Client: What is the target, and how does the starting design sit on it?

The target is a CheW-like domain-containing protein from Paenibacillus: MASADHYIELGIADESYGIKLGSIHEIIRMQEITFVPNHSKPYLKGVMNLRGSIVPIVSLRCRFGMNEITPNPATRIIVVNSDGLLVGLIVDNVQQVIALDDVQAPPERLGHLDGRFIAAIGQKNGKLIGILHMEYILEAG

The starting design is a 91-residue minibinder: SEEKLVRKLEIMVEFLQEVLKENGIDVDLDDESGWQLIFEIMADFEVTFEELENFTEDEAYELLRRFMEEVKEDGEDSKESFINLLKKAAQ

A model of the two together, with the target as the first chain:
């Protein structure tokens, strides 16, 4: 018996993406980030203190080659657990929990976005949802 | 487990409508607005997904009730602003 996988639906630049629910540690509001310059990985903005843990912060807009925006009340940090390491992902918004049981292989490219960042394509109510490949997003380039 | 976490989140969405009504807010939230409010509440109280998975139903309900206490403590203007946001989301 197959069960549907569940994802947190999030928005970046008016597109919808999903992160596997089981990968998520917590979702928090924007807070001060201690800037740590990293000229080889500009998407790595710095670190934040999450209740005593130092968590690196990645801008997904920057990782995807998009223009950054000024954070607003909808901006969220999704803290994911990748192989026991916490990383915070800045996203434009967080929308809902969704269940997807009919996901397909991603295209080689999705618009301007490198397809390696997408592990699968799902669909809900006619809307395409790109399931993020956390391993590739977090890899050093 | 993911199934246990999903069930807890679904229960909180169900409880949310009841807690709002208990506090004089009679608004039908659509699904997305309900989820967004749950995430807001979890962020306010710094509840991780692992912690939520292990809450009892009573603890989950109490979390929602405490959020409503905070909304009321911020004063009538804050409560009315909150109600107006909910009404816009329900449309």

Consultant: The structures and outcomes here are all computed predictions, and real binding may differ. The binder's first helix lies against target His6 and Leu21. Its second helix sets Trp35 and Phe39 against the target strand from Val94 to Val97, while binder Glu40 and Asp44 form salt bridges with target Arg29. In the third helix, Phe49 nestles among target Ile8, Leu21, Ile24, Glu26 and Ile27.

Client: What does the swap Q36H do in the binder's second helix?

Consultant: Predicted binding is weaker, so the starting design stays. Histidine keeps glutamine's hydrogen bond to the backbone of target Val94 but no longer rests against Gln95. The rigid ring may fit less comfortably here.

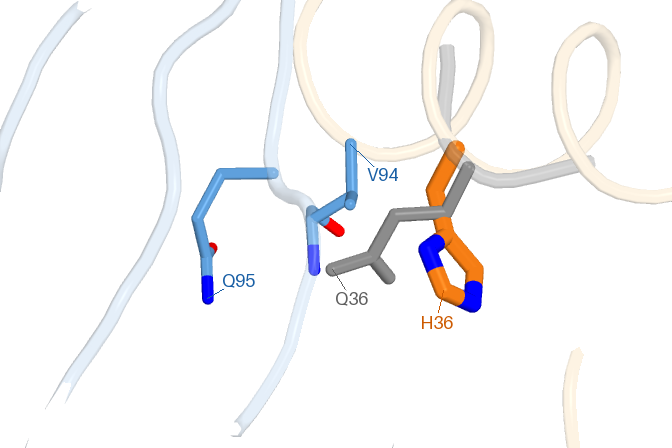
Q36H beside target Val94 and Gln95, with the old side chain gray, the new one orange and target residues blue. In every panel, a dashed line is a polar contact in that particular model; only those that persist from model to model count as bonds in the text.

Client: And F49G?

Consultant: Predicted binding is much weaker, and the binder has no reliable placement. Phe49 fills a largely hydrophobic patch and makes a backbone-to-backbone hydrogen bond with target His25. Glycine has no side chain, so the swap probably removes an anchor.

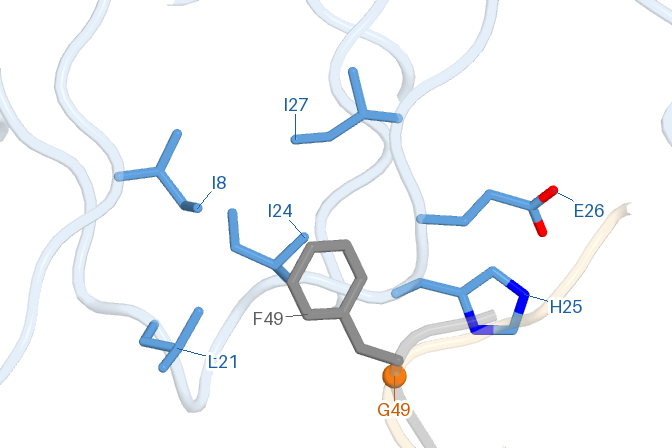
F49G with target Ile8, Leu21 and Ile24 through Ile27.

Client: What about V6I, in the first helix?

Consultant: Predicted binding is about the same. Isoleucine keeps valine's contact with target His6 and also reaches Leu21, to no evident benefit. Val6 stays.

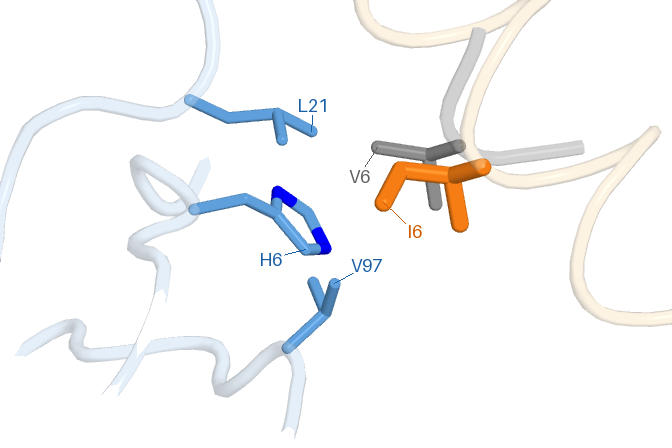
V6I with target His6, Leu21 and Val97.

Client: And V13I, further along that helix?

Consultant: Predicted binding is stronger, and this mutant becomes the best design so far. The contacts don't explain it, since neither side chain consistently touches the target. Isoleucine might fill the binder's own interior better. Binder Gln36 even loses its contact with target Gln95, so that loss alone may not account for the Q36H result.

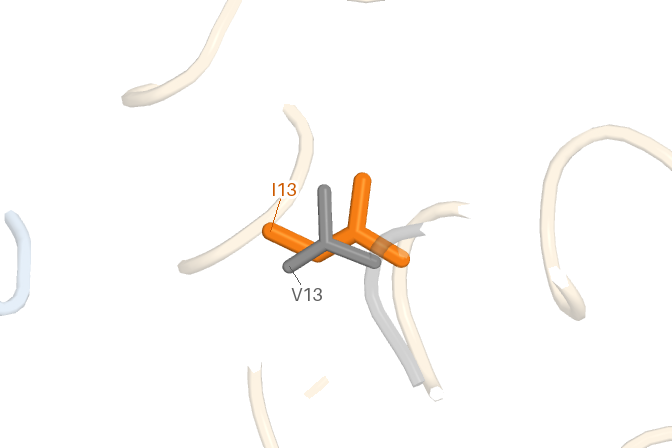
V13I, with no target residue close enough to draw.

Client: With Ile13 in place, how does E3Q fare?

Consultant: It leaves predicted binding essentially unchanged and is not kept. Near the start of the binder, Glu3 only grazes target Met1 and Ser3, and glutamine finds no lasting partner.

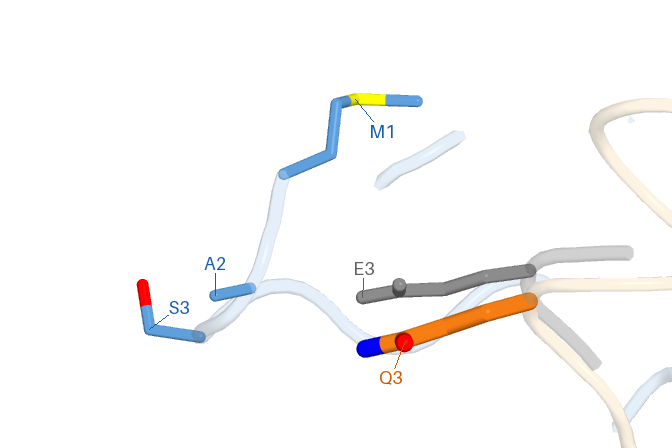
E3Q near target Met1, Ala2 and Ser3.

Client: What about E46G, in the loop after the second helix?

Consultant: Predicted binding holds level, and Glu46 stays. Glutamate leans on target Arg51, whereas glycine just brushes Arg51 and Glu26. That contact seems to contribute little.

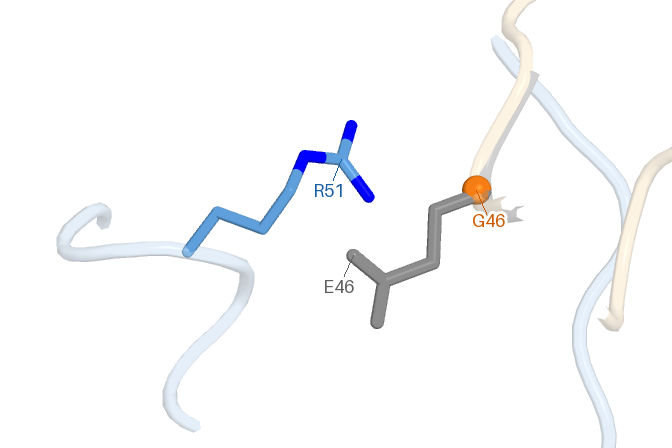
E46G with target Arg51.

Client: What happens with E40V?

Consultant: Predicted binding becomes much weaker. Glu40 forms salt bridges with target Arg29 and Arg76, plus a backbone hydrogen bond to Arg29. Valine, short and uncharged, hardly reaches either arginine. Gains elsewhere, including a salt bridge from binder Asp44 to Arg29, do not compensate, so the swap is dropped.

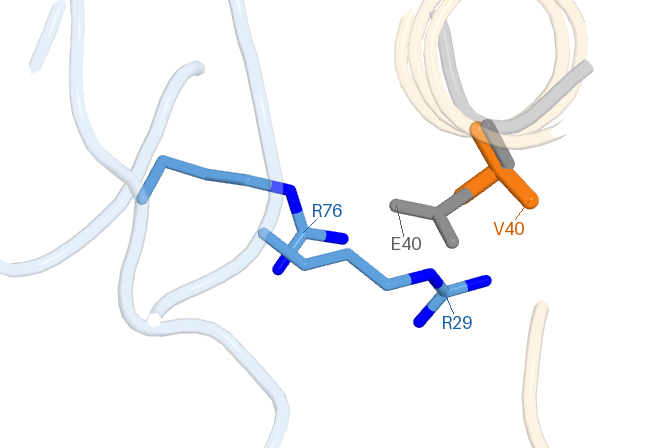
E40V with target Arg29 and Arg76.

Client: And L9Y, in the first helix?

Consultant: There is no real change in predicted binding, so Leu9 remains. Leucine skims target Val97, and tyrosine makes no consistent contact. Other contacts shift without net effect: binder Asp44 pairs with target Arg29, for example, while binder Glu2 loses a hydrogen bond to His6.

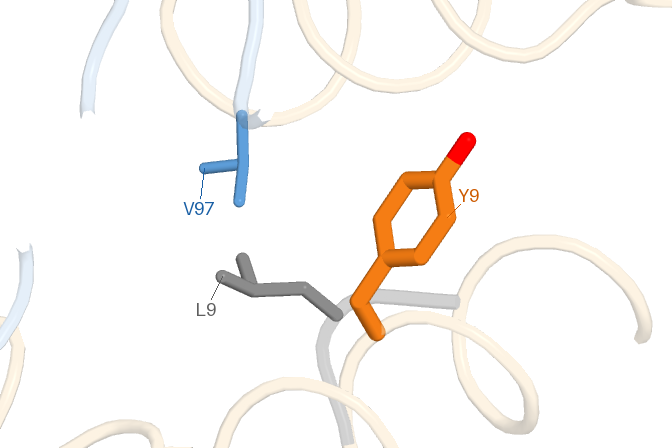
L9Y near target Val97.

Client: What does E40Q do?

Consultant: This mutant has much weaker predicted binding and is set aside. Glutamine is close to glutamate in size and still lies against target Arg29, but the salt bridges and backbone hydrogen bond are gone. Together with E40V, this suggests that the arginines call for a negative charge, and that polarity alone is not enough.

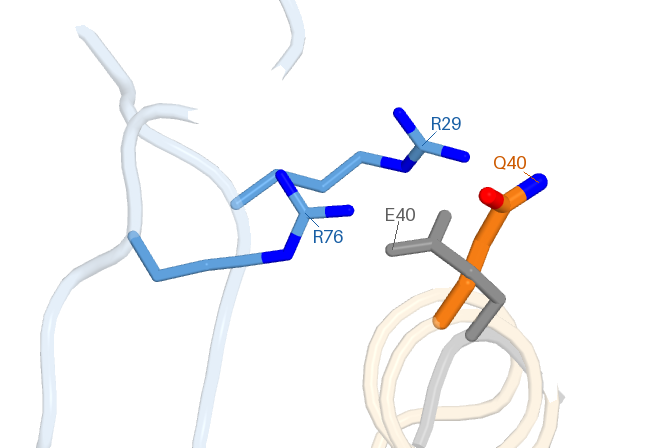
E40Q with target Arg29 and Arg76.

Client: How about E3R?

Consultant: Predicted binding stays much as it is, and the swap is not adopted. Arginine only brushes target Ser3. Negative, neutral and positive side chains fare alike here, as might be expected at the fringe of an interface.

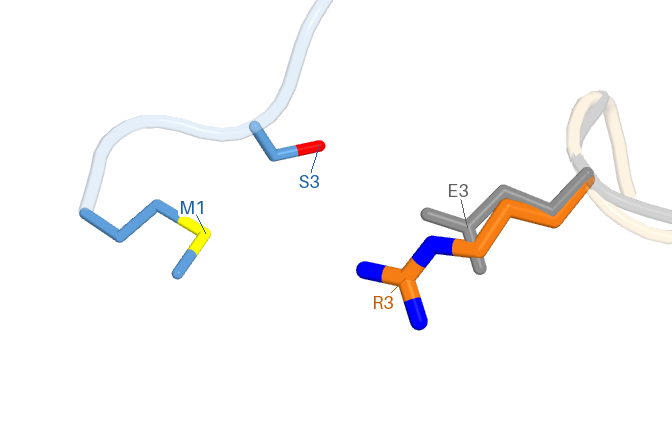
E3R near target Met1 and Ser3.

Client: And F49I?

Consultant: Predicted binding is weaker, so Phe49 stays. Isoleucine keeps the backbone hydrogen bond with target His25 and rests against that residue, but loses Ile8, Leu21, Ile24, Glu26 and Ile27. Though hydrophobic, it seems too short to span the patch as the ring does.

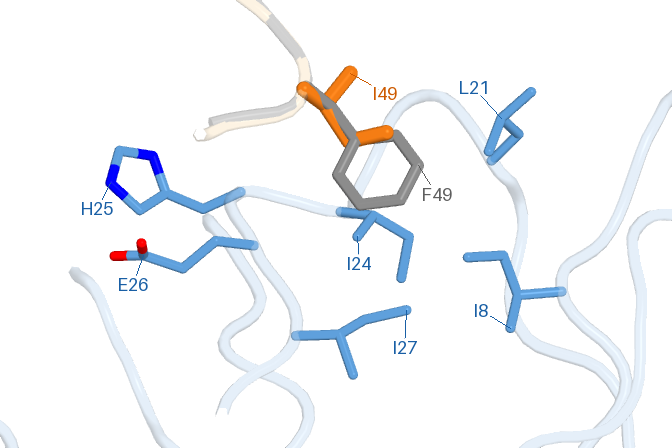
F49I with target Ile8, Leu21 and Ile24 through Ile27.

Client: What about W35Y, in the second helix?

Consultant: It gives stronger predicted binding, and the mutant carrying Ile13 and Tyr35 is now the best design so far. Both rings lie against target Gln96 and Val97, so the contacts leave the gain unexplained. The smaller ring may simply sit better on this strand.

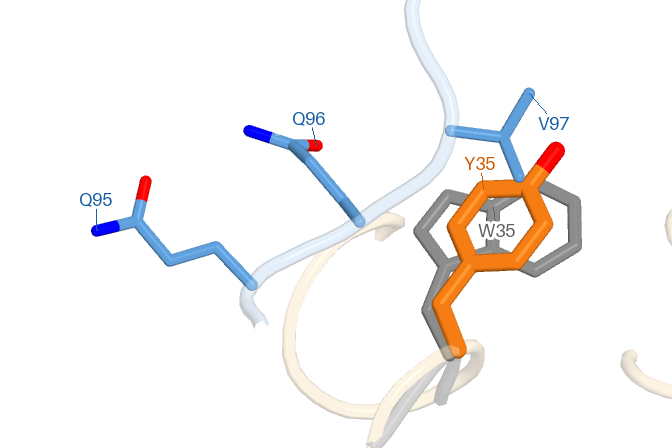
W35Y with target Gln95, Gln96 and Val97.

Client: What does E46G do on this background?

Consultant: Predicted binding is again about the same, and Glu46 remains. Glycine keeps only a faint touch on target Arg51. Binder Asp44 gains a salt bridge with target Arg29, while Glu40 loses its backbone hydrogen bond there and Thr48 leaves target Glu26.

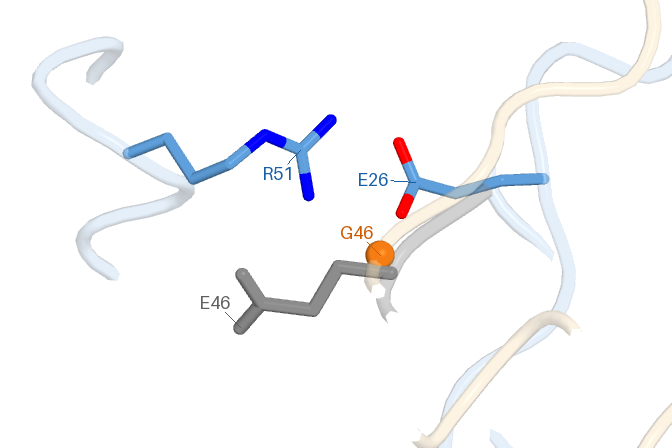
E46G with target Glu26 and Arg51.

Client: And S78T, in a later loop?

Consultant: It makes no appreciable difference to predicted binding and is not kept. Neither serine nor threonine has a regular partner on the target.

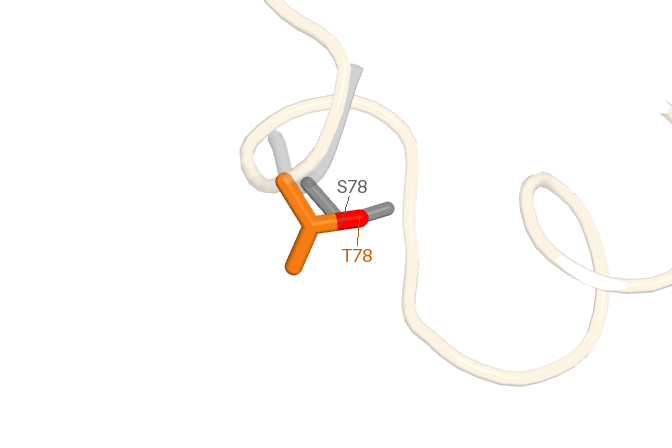
S78T, with no target residue close enough to draw.

Client: What about nearby E76P?

Consultant: Predicted binding is unmoved, so Glu76 stays. Neither residue engages the target, and the loop apparently tolerates proline's rigidity. Binder Thr48 loses its contact with target Glu26 at no visible cost.

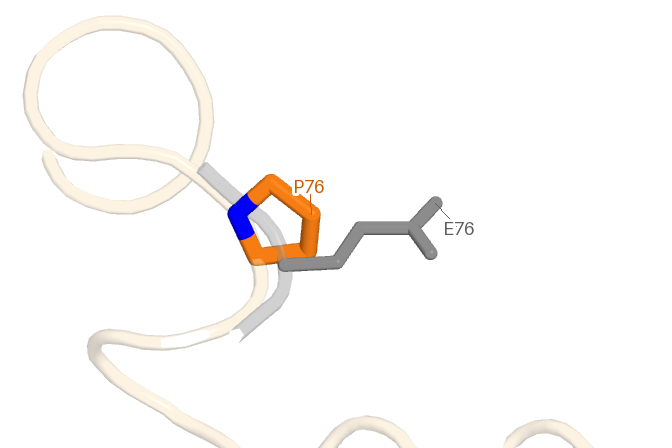
E76P, with no target residue close enough to draw.

Client: How does F49R fare?

Consultant: Predicted binding is much weaker, and the swap is rejected. Arginine keeps the backbone link to target His25, lies against Ile24 and hydrogen bonds to its backbone, but gives up Ile8, Leu21, Glu26 and Ile27. Binder Gln36 also loses its hydrogen bond to target Val94. A charged group probably suits this greasy patch poorly, and like glycine and isoleucine, arginine fails to cover it.

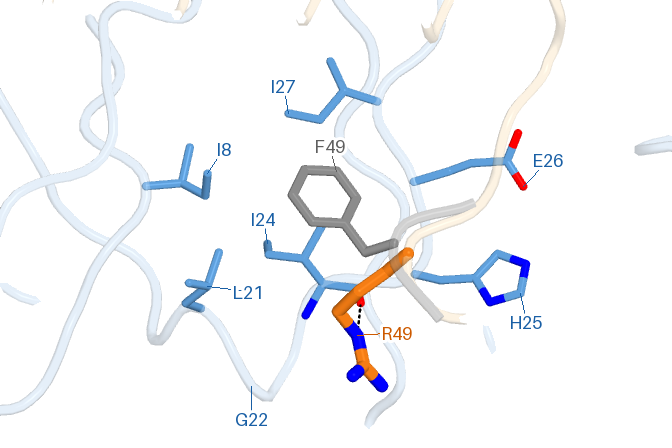
F49R with target Ile8, Leu21, Gly22 and Ile24 through Ile27.

Client: What does E32Q do in the second helix?

Consultant: Predicted binding is comparable, and Glu32 stays. Glutamine rests on target Gln95 and Gln96 just as glutamate does, so the charge appears unnecessary here.

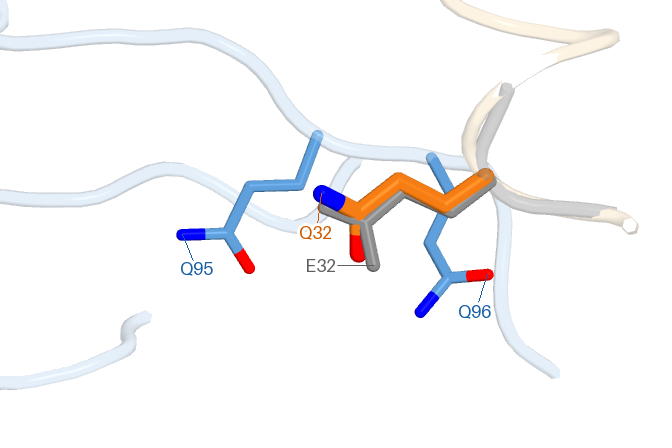
E32Q with target Gln95 and Gln96.

Client: And E32Y?

Consultant: This also leaves predicted binding about where it is, and is not kept. Tyrosine meets the same target glutamines, and binder Phe39 gains a contact with Gln96. The position seems to accept quite different side chains.

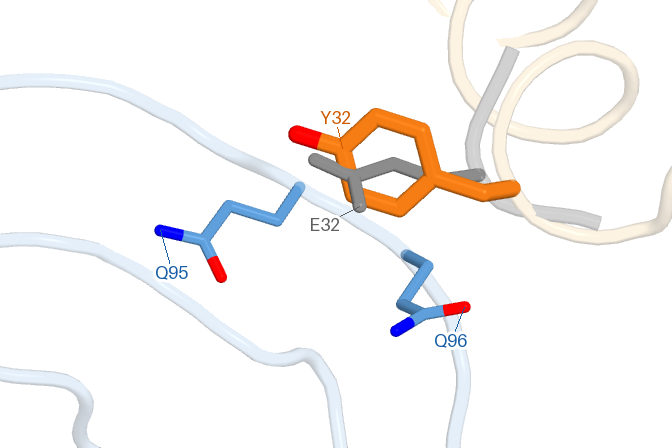
E32Y with target Gln95 and Gln96.

Client: Which design is best overall?

Consultant: The one carrying V13I and W35Y. Its predicted binding is much stronger than the starting design's, and its interface is modelled with confidence.

Its sequence is: SEEKLVRKLEIMIEFLQEVLKENGIDVDLDDESGYQLIFEIMADFEVTFEELENFTEDEAYELLRRFMEEVKEDGEDSKESFINLLKKAAQ

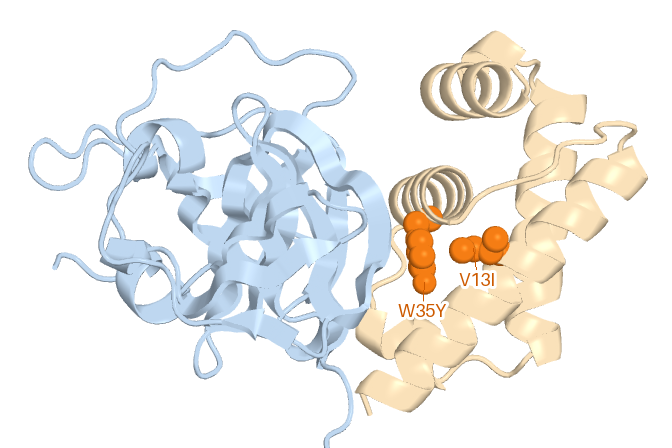
The final complex, with the target pale blue, the binder pale orange and the side chains changed by V13I and W35Y as orange spheres.

Client: So what does this target want from a binder?

Consultant: The predictions favor phenylalanine at binder position 49, covering the hydrophobic patch around target Ile8, Leu21, Ile24 and Ile27, and negatively charged glutamate at 40, facing target Arg29 and Arg76. Along the target strand from Val94 to Val97, they prefer tyrosine to tryptophan at 35 and glutamine to histidine at 36. Binder Phe39 also lies in the interface, though no mutant tests it. Away from the target, isoleucine is favored over valine at 13, while positions 3, 6, 9, 32, 46, 76 and 78 tolerate the swaps tried. Above all, the predictions argue against removing the charge at 40, or replacing the ring at 49 with something small or charged.